Designing a nanobody against a putative bacterial pterin-4-alpha-carbinolamine dehydratase

Target sequence: MNLMELASKKCIPCSTDATPMAREEAEKLVRALNGWSPAEFNGILKLQKDFIFKNFKEAIAFTNKVADIAEAEGHHPNIRIHKWNHVEIENFTHKINGLSENDFILAAKIDSITRSESTNTSE

Starting nanobody, numbered sequentially along the chain: EVQLVESGGGLVQAGGSLRLFCAASGFTVSDYSMAWLRQAPGKRREWVALIFPTGITLYADSVKDRFTISRDNAKNTVSLQMNSLKPEDTAIYFCARVDPTGGLLWGQGTQVTVSS

This is the structural model for those sequences.
């Protein structure tokens, strides 16, 4: 599965019976993405990436585009603006306290924001 | 009745340009992710360009900065501007509507042939 195939999908709500993705499986899917890392916090595996922009206004503009995608998908990341020009995105599925395919679909769509810009921009 | 009809293919010399068109009927193109895919002889169908309902676009690395996907919501069409064409771009080009699970509805395709 490549980035475009993954990004083409829509997030679909997980069943209550779903189990969180194992780290091995998450690491395989991460290879379709650019610069995302599986990271564990208090036993919960999450998917994170830090984006760097030229200035604070561009960081805010990116955050607003992420919000548009998240609303359209019905699946929302944690977002942290820090160091004035960094945006950290963290995806996981609360219902299962871990990763689902939705977290990777969302990450692929978020990656497309920066890839749709000129190749000479940050990211 | 849902249909996609591609046009604009043809023979062009390397370095040249073509613009492909995809006319959609039976649905609104801006409600779906729309894509261009291609298949060269003896090869698997590959993704070329994608446009989301939001208007955000995504391209295969091999065509990035040479191809541009766009849509015209008033005409209910999707197009692919192809510049700086190379012989390896020779393929049948398909327009596709992407359903939410990643399933595709295809057109018939249009042939693009790039001579050296």
């Amino acid at each position: 599965m490549n980035l475009m195939e993954l990004a083409s999908k829509k997030c679909i709500p997980c069943s209550t019976d779903a189990t969180p993705m194992a780290r091995e499986e998450a690491e395989k899917l991460v290879r379709a993405l650019n610069g995302w890392s599986p990271a564990e916090f208090n036993g919960i595996l999450k998917l994170q990436k830090d984006f760097i922009f030229k200035n604070f206004k561009e960081a805010i503009a990116f955050t607003n585009k992420v919000a548009d995608i998240a609303e359209a998908e019905g699946h929302h990341p944690n977002i942290r603006i820090h160091k004035w020009n960094h945006v950290e995105i963290e995806n996981f599925t609360h219902k299962i306290n871990g990763l689902s395919e939705n977290d990777f679909i969302l990450a692929a769509k978020i990656d497309s924001i920066t890839r749709s810009e000129s190749t000479n921009t940050s990211e | 009745e849902v249909q996609l009809v591609e046009s604009g293919g043809g023979l062009v010399q390397a370095g040249g340009s073509l613009r492909l068109f995809c006319a959609a009927s039976g649905f609104t193109v801006s409600d779906y992710s729309m894509a261009w895919l291609r298949q060269a002889p003896g090869k698997r169908r590959e993704w070329v360009a994608l446009i989301f309902p939001t208007g955000i676009t995504l391209y295969a690395d091999s065509v990035k900065d040479r191809f541009t996907i766009s849509r015209d919501n008033a005409k209910n069409t999707v197009s692919l501007q192809m510049n700086s064409l190379k012989p390896e771009d020779t393929a049948i080009y398909f327009c596709a509507r992407v359903d939410p699970t990643g399933g595709l509805l295809w057109g018939q395709g249009t042939q693009v042939t790039v001579s050296s």

All structures and binding effects described here were predicted by computation, not measured in a laboratory.

Round 1. The edit S33N lengthened a polar side chain in the binder's CDR1. The starting design had no reliable placement on the target, so S33 had no known partners. The variant ranked about level with the start and was not kept. Its placement was equally uncertain.

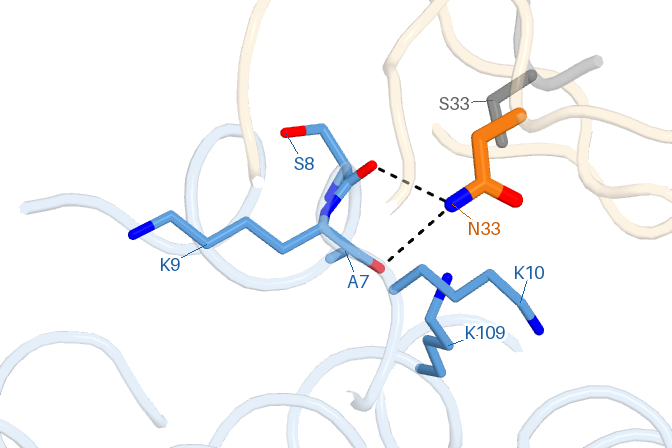
S33N near target A7, S8, K9, K10 and K109, with the old side chain gray, the new one orange and target residues blue. Here and below, any dashes link polar atoms that lie close in one sampled model; some don't hold up in repeat predictions, and the text doesn't count them.

Round 2. L50F and F52H changed two CDR2 residues, neither with established contacts. The pair ranked lower and was dropped. No dependable pose emerged to explain why.

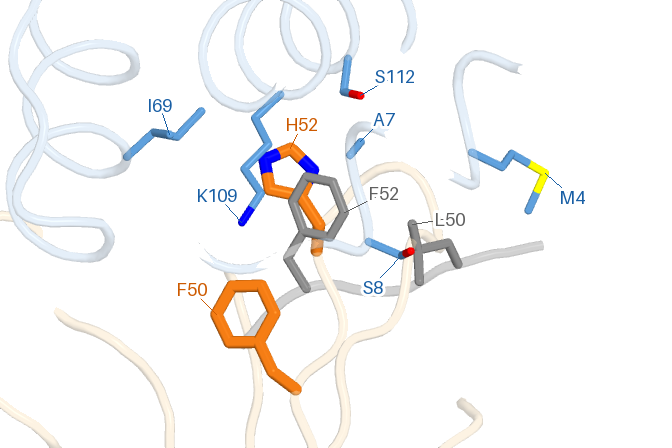
L50F and F52H with target M4, A7, S8, I69, K109 and S112.

Round 3. I56V shortened a CDR2 side chain and V98L lengthened one in CDR3, both at positions without known partners. Together they were predicted to diminish binding, so the start remained the best design so far. The pose stayed unresolved, and neither edit could be singled out.

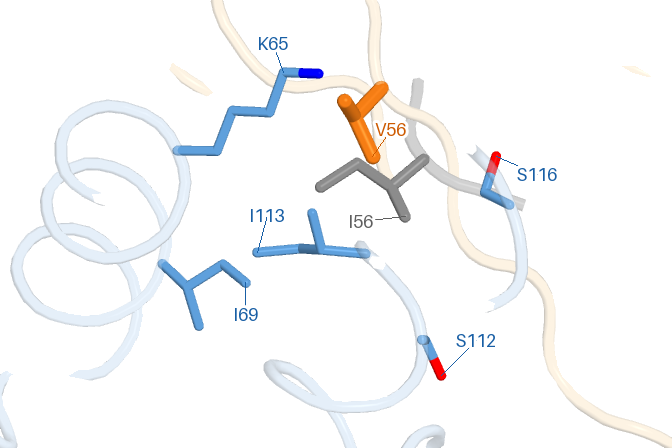
I56V with target K65, I69, S112, I113 and S116.

Round 4. L58F put a ring in CDR2 and G102E put a negative charge in CDR3, again where contacts were unknown. Predicted affinity fell, and both were discarded. The model still offered no trustworthy interface to interpret.

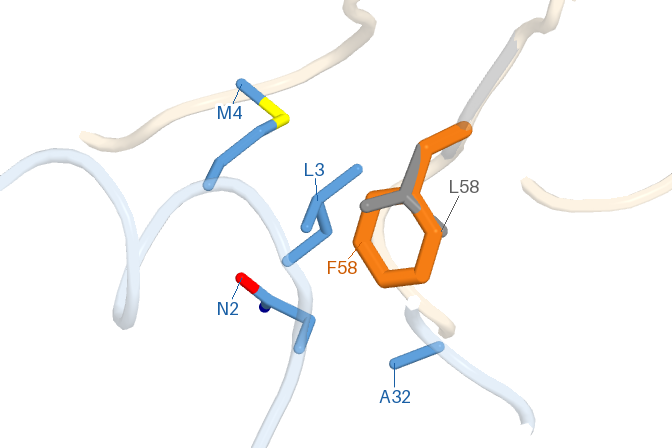
L58F with target N2, L3, M4 and A32, the old binder laid onto the new pose.

Round 5. T101R and G103S altered two CDR3 residues that had no assigned partners. The modelled interface improved, making this the best design so far. The binder now had a credible pose, with R101 against target I12 and S103 making no lasting target contact. Arginine's long hydrocarbon stem may have covered the isoleucine, while serine may have restrained the loop, but their contributions were not separated.

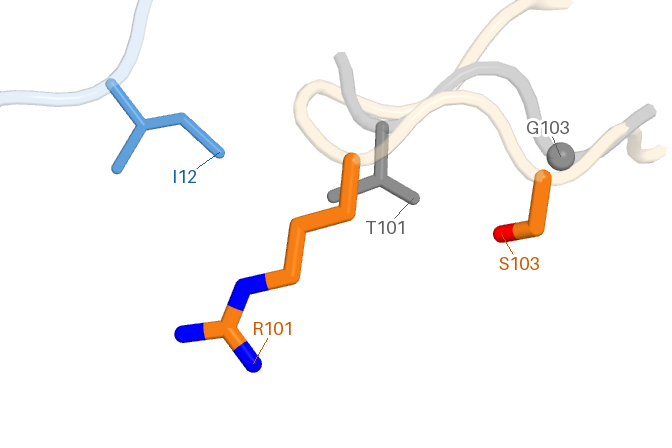
T101R and G103S with target I12.

Round 6. T54I replaced a CDR2 threonine that only grazed target D68, I69 and A72. It was predicted to boost binding and was carried forward. I54 packed against target D68 and I69. Trading a hydroxyl for more hydrocarbon probably suited the nonpolar side chain of I69 on the target helix.

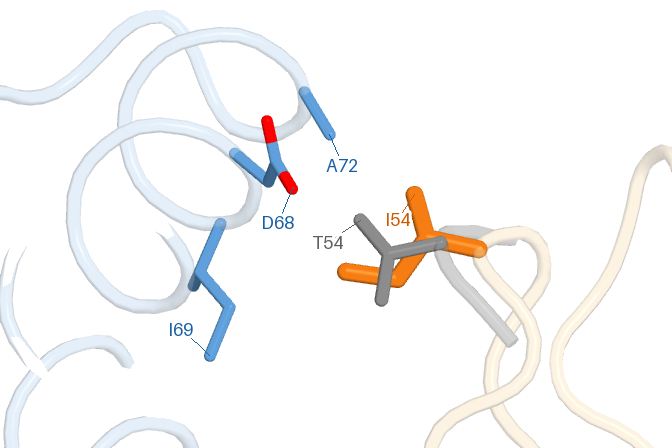
T54I with target D68, I69 and A72.

Round 7. V98F and R101N changed CDR3 residues that rested on target S8 and I12, respectively. Predicted affinity fell sharply, and the pair was rejected. The pose was no longer reliable. Phenylalanine may have crowded S8, asparagine may have been too short to cover I12, or both.

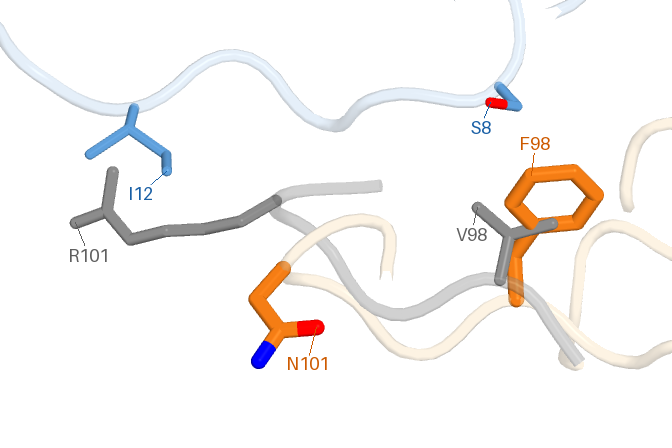
V98F and R101N with target S8 and I12.

Round 8. L58I moved the branch point of a CDR2 side chain that touched target L3, M4, S112 and R115. The variant ranked lower, so leucine stayed. I58 retained the other partners but lost R115, a possible cost in this version of the binder.

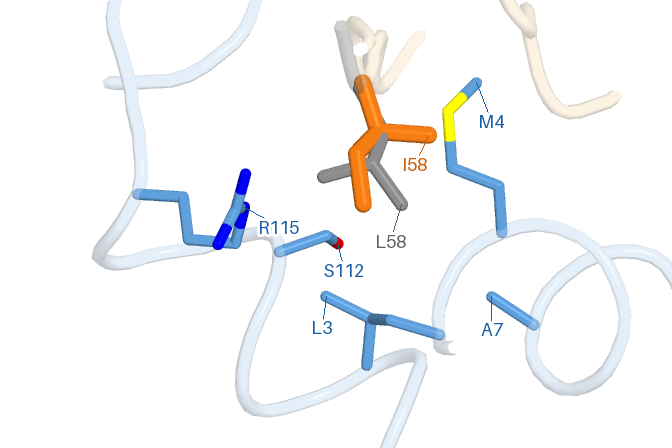
L58I with target L3, M4, A7, S112 and R115.

Round 9. L58Y placed an aromatic ring at the same position, where leucine met target L3, M4, S112 and R115. Predicted binding was essentially unchanged, and the edit was not adopted. Y58 kept those partners and also reached target A7. The site apparently had room for a ring, but extra contact brought no clear benefit.

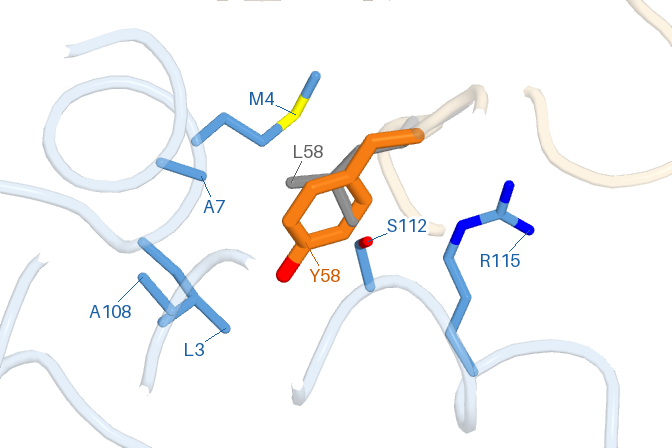
L58Y with target L3, M4, A7, A108, S112 and R115.

Round 10. S33G removed a CDR1 side chain that lightly brushed target S8 and K109. The modelled interface deteriorated, and serine was retained. G33 had no persistent target contact. Even a light touch may have been useful, or glycine may have loosened the loop.

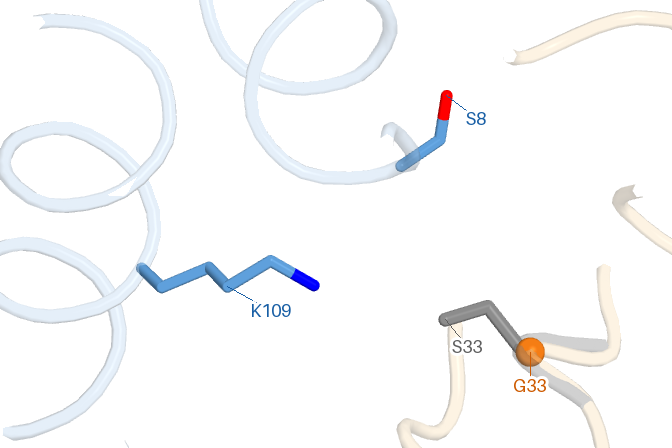
S33G with target S8 and K109.

Round 11. F52L and I56M reshaped CDR2, where F52 had packed against target A7, K109 and S112, and I56 against target I69 and S112. The pair ranked higher and became the best design so far. L52 touched only K109, while M56 kept isoleucine's partners and added target I113. Elsewhere, binder I54 lost target D68, but binder S33 now packed against target S8 and hydrogen-bonded to its backbone. A smaller residue at 52 and a longer, flexible one at 56 may have jointly let the binder seat better.

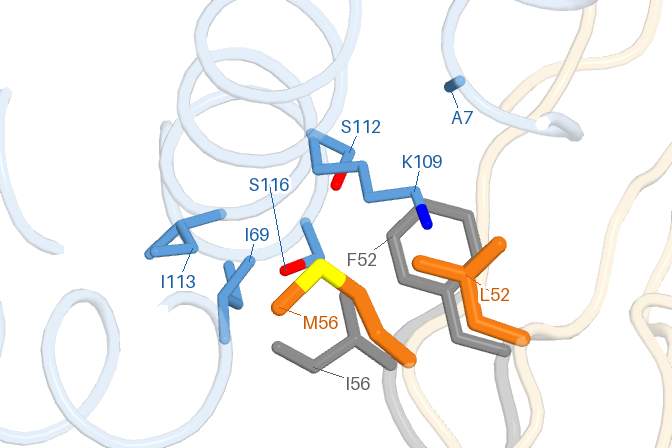
F52L and I56M with target A7, I69, K109, S112, I113 and S116.

Round 12. S33N was tried in this new setting, where serine both packed against target S8 and bonded to its backbone. It was predicted to diminish binding greatly and was dropped. N33 kept the hydrogen bond but lost the packing, and a new contact between binder P100 and target I12 did not compensate. The larger amide probably fitted poorly, a cost that round 1, lacking a settled pose, had not revealed.

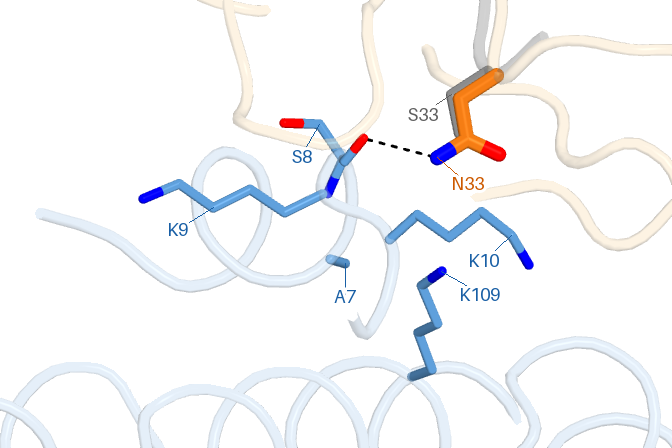
S33N with target A7, S8, K9, K10 and K109.

Round 13. M56Y replaced the methionine lying against target I69, S112 and I113, and V98D replaced the valine on target S8. The variant ranked far lower, and neither edit survived. It had no dependable pose. A rigid ring at 56 or a partly buried charge at 98 could each have been responsible.

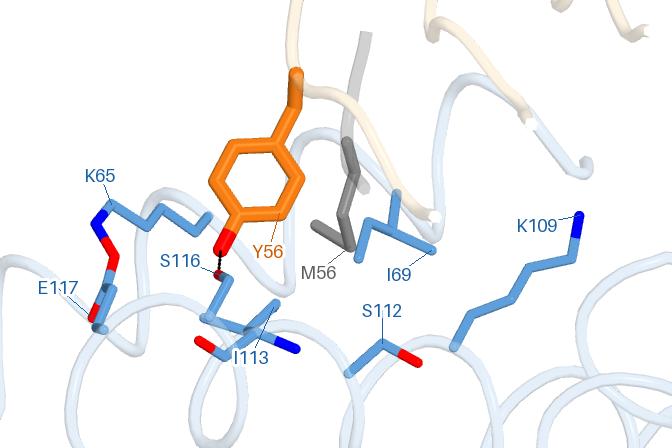
M56Y with target K65, I69, K109, S112, I113, S116 and E117.

Round 14. S33R substituted a long, positive side chain for the serine bonded to target S8. The modelled interface deteriorated severely, so serine stayed. The binder lost its reliable placement. Arginine was probably too large, and nearby target lysines may have repelled it. Together with the glycine and asparagine results, this suggested a site sized for a small polar group.

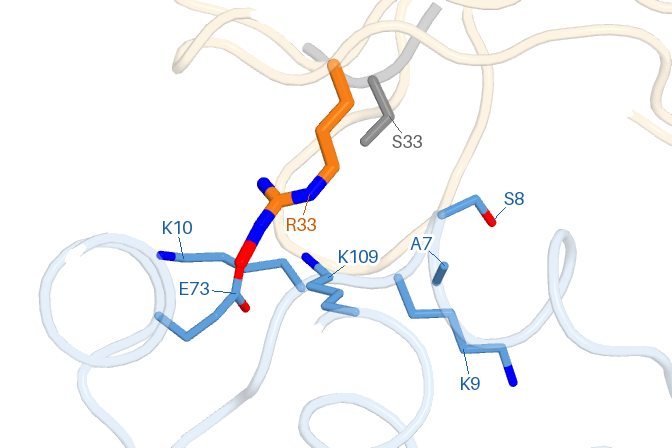
S33R with target A7, S8, K9, K10, E73 and K109.

Round 15. V98Q and P100E made CDR3 more polar. V98 had packed against target S8, and P100 had shared a backbone hydrogen bond with target K10. Predicted affinity fell steeply, and the pair was discarded. In a shifted pose, Q98 packed against target S8 and K9 and hydrogen-bonded to both, reaching K9 through that residue's backbone. E100 lost the K10 bond and only skimmed target I12. The new bonds may not have offset the loss of a loop shape held by proline.

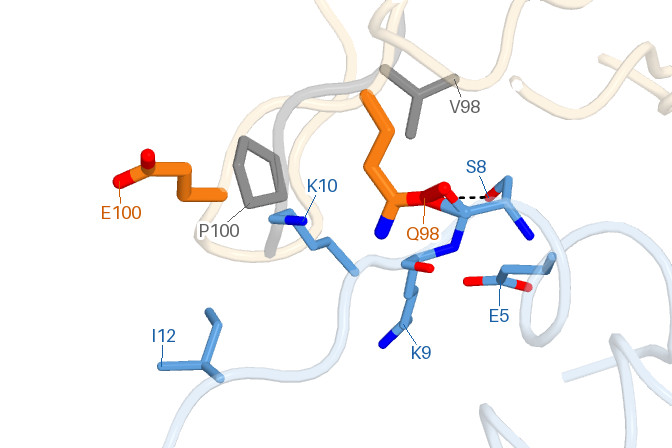
V98Q and P100E with target E5, S8, K9, K10 and I12.

Round 16. R101K exchanged the arginine on target I12 for another long, positive residue. The ranking hardly moved, and arginine was kept. K101 also lay against I12, suggesting that their shared features, such as the hydrocarbon stem, mattered more than the exact end group.

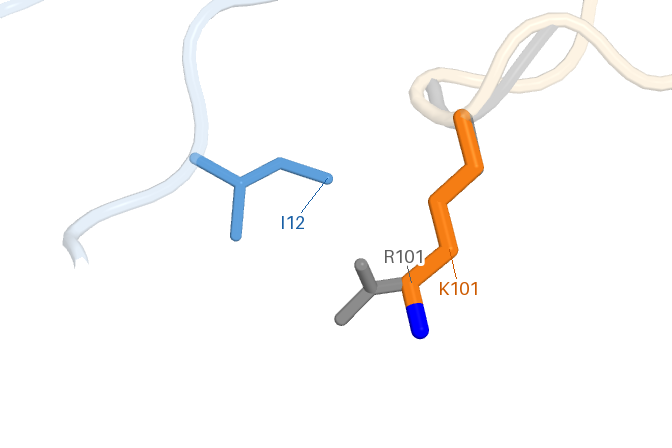
R101K with target I12.

Round 17. G102W added a large ring system where CDR3 had just brushed target K9. This design ranked much lower and was set aside. W102 packed against K9, but binder S33 lost its packing on target S8, P100 its backbone bond to target K10, and R101 its contact with target I12. The bulk probably pushed the loop out of position.

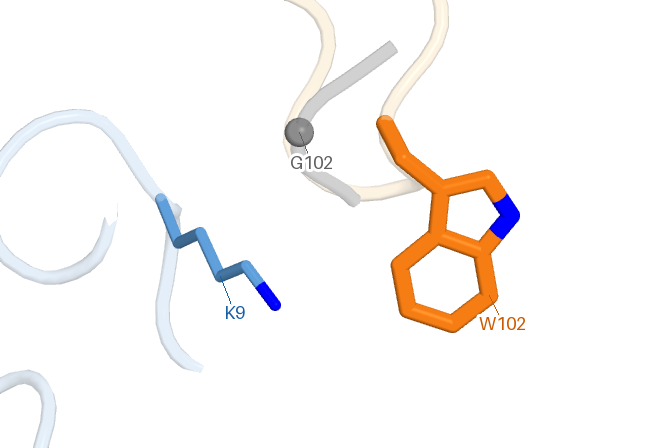
G102W with target K9.

Round 18. L58I was tested again, now alongside L52 and M56, with leucine still touching target L3, M4, S112 and R115. Predicted affinity rose, and the edit was kept. I58 touched only M4 and S112, so the contacts did not explain the gain. The reversal from round 8 suggested that the preferred shape at 58 depended on the rest of CDR2.

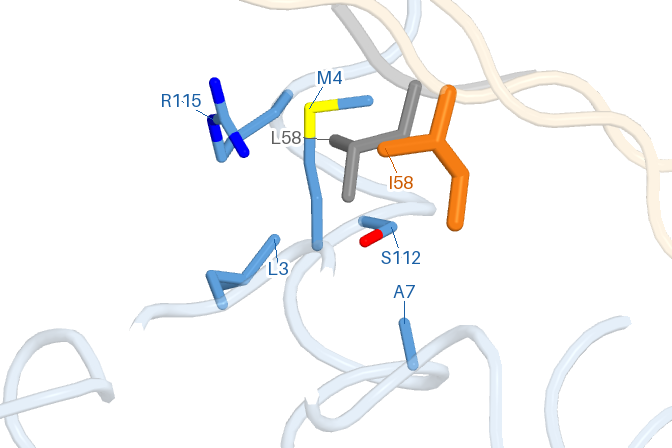
L58I with target L3, M4, A7, S112 and R115.

The best design overall came from round 18 and carried F52L, T54I, I56M, L58I, T101R and G103S. It ranked far above the start and had a confidently predicted interface.

Final sequence: EVQLVESGGGLVQAGGSLRLFCAASGFTVSDYSMAWLRQAPGKRREWVALILPIGMTIYADSVKDRFTISRDNAKNTVSLQMNSLKPEDTAIYFCARVDPRGSLLWGQGTQVTVSS

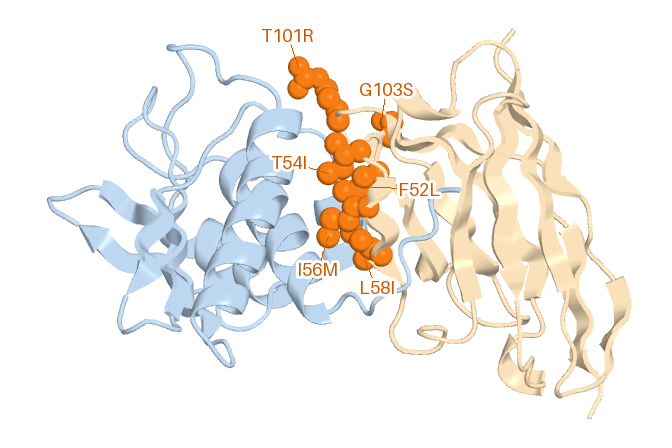
The whole final complex, with the target pale blue, the binder pale orange and side chains that differ from the start as orange spheres.

The predictions favored nonpolar CDR2 side chains against the target's helices: L50 on target A7 and S8, L52 on K109, I54 on I69, M56 on I69, S112 and I113, and I58 on M4 and S112. Three unedited binder residues also contributed. Framework W47 covered target M4, E5 and S8, while the Y59 backbone hydrogen-bonded to target R115 and framework D61 formed a salt bridge with it.

Around target S8 and the following loop, the models favored a small serine at binder position 33, glycine over tryptophan at 102, and a long arginine or lysine at 101 to cover target I12. Binder V98 on target S8 and P100 bonded to the target K10 backbone also seemed worth preserving, although they were only ever changed alongside another edit. The clearest things to avoid were enlarging or removing the side chain at 33 and adding bulk at 102. More contacts did not reliably raise predicted affinity, and the preference at 58 changed with its neighbours.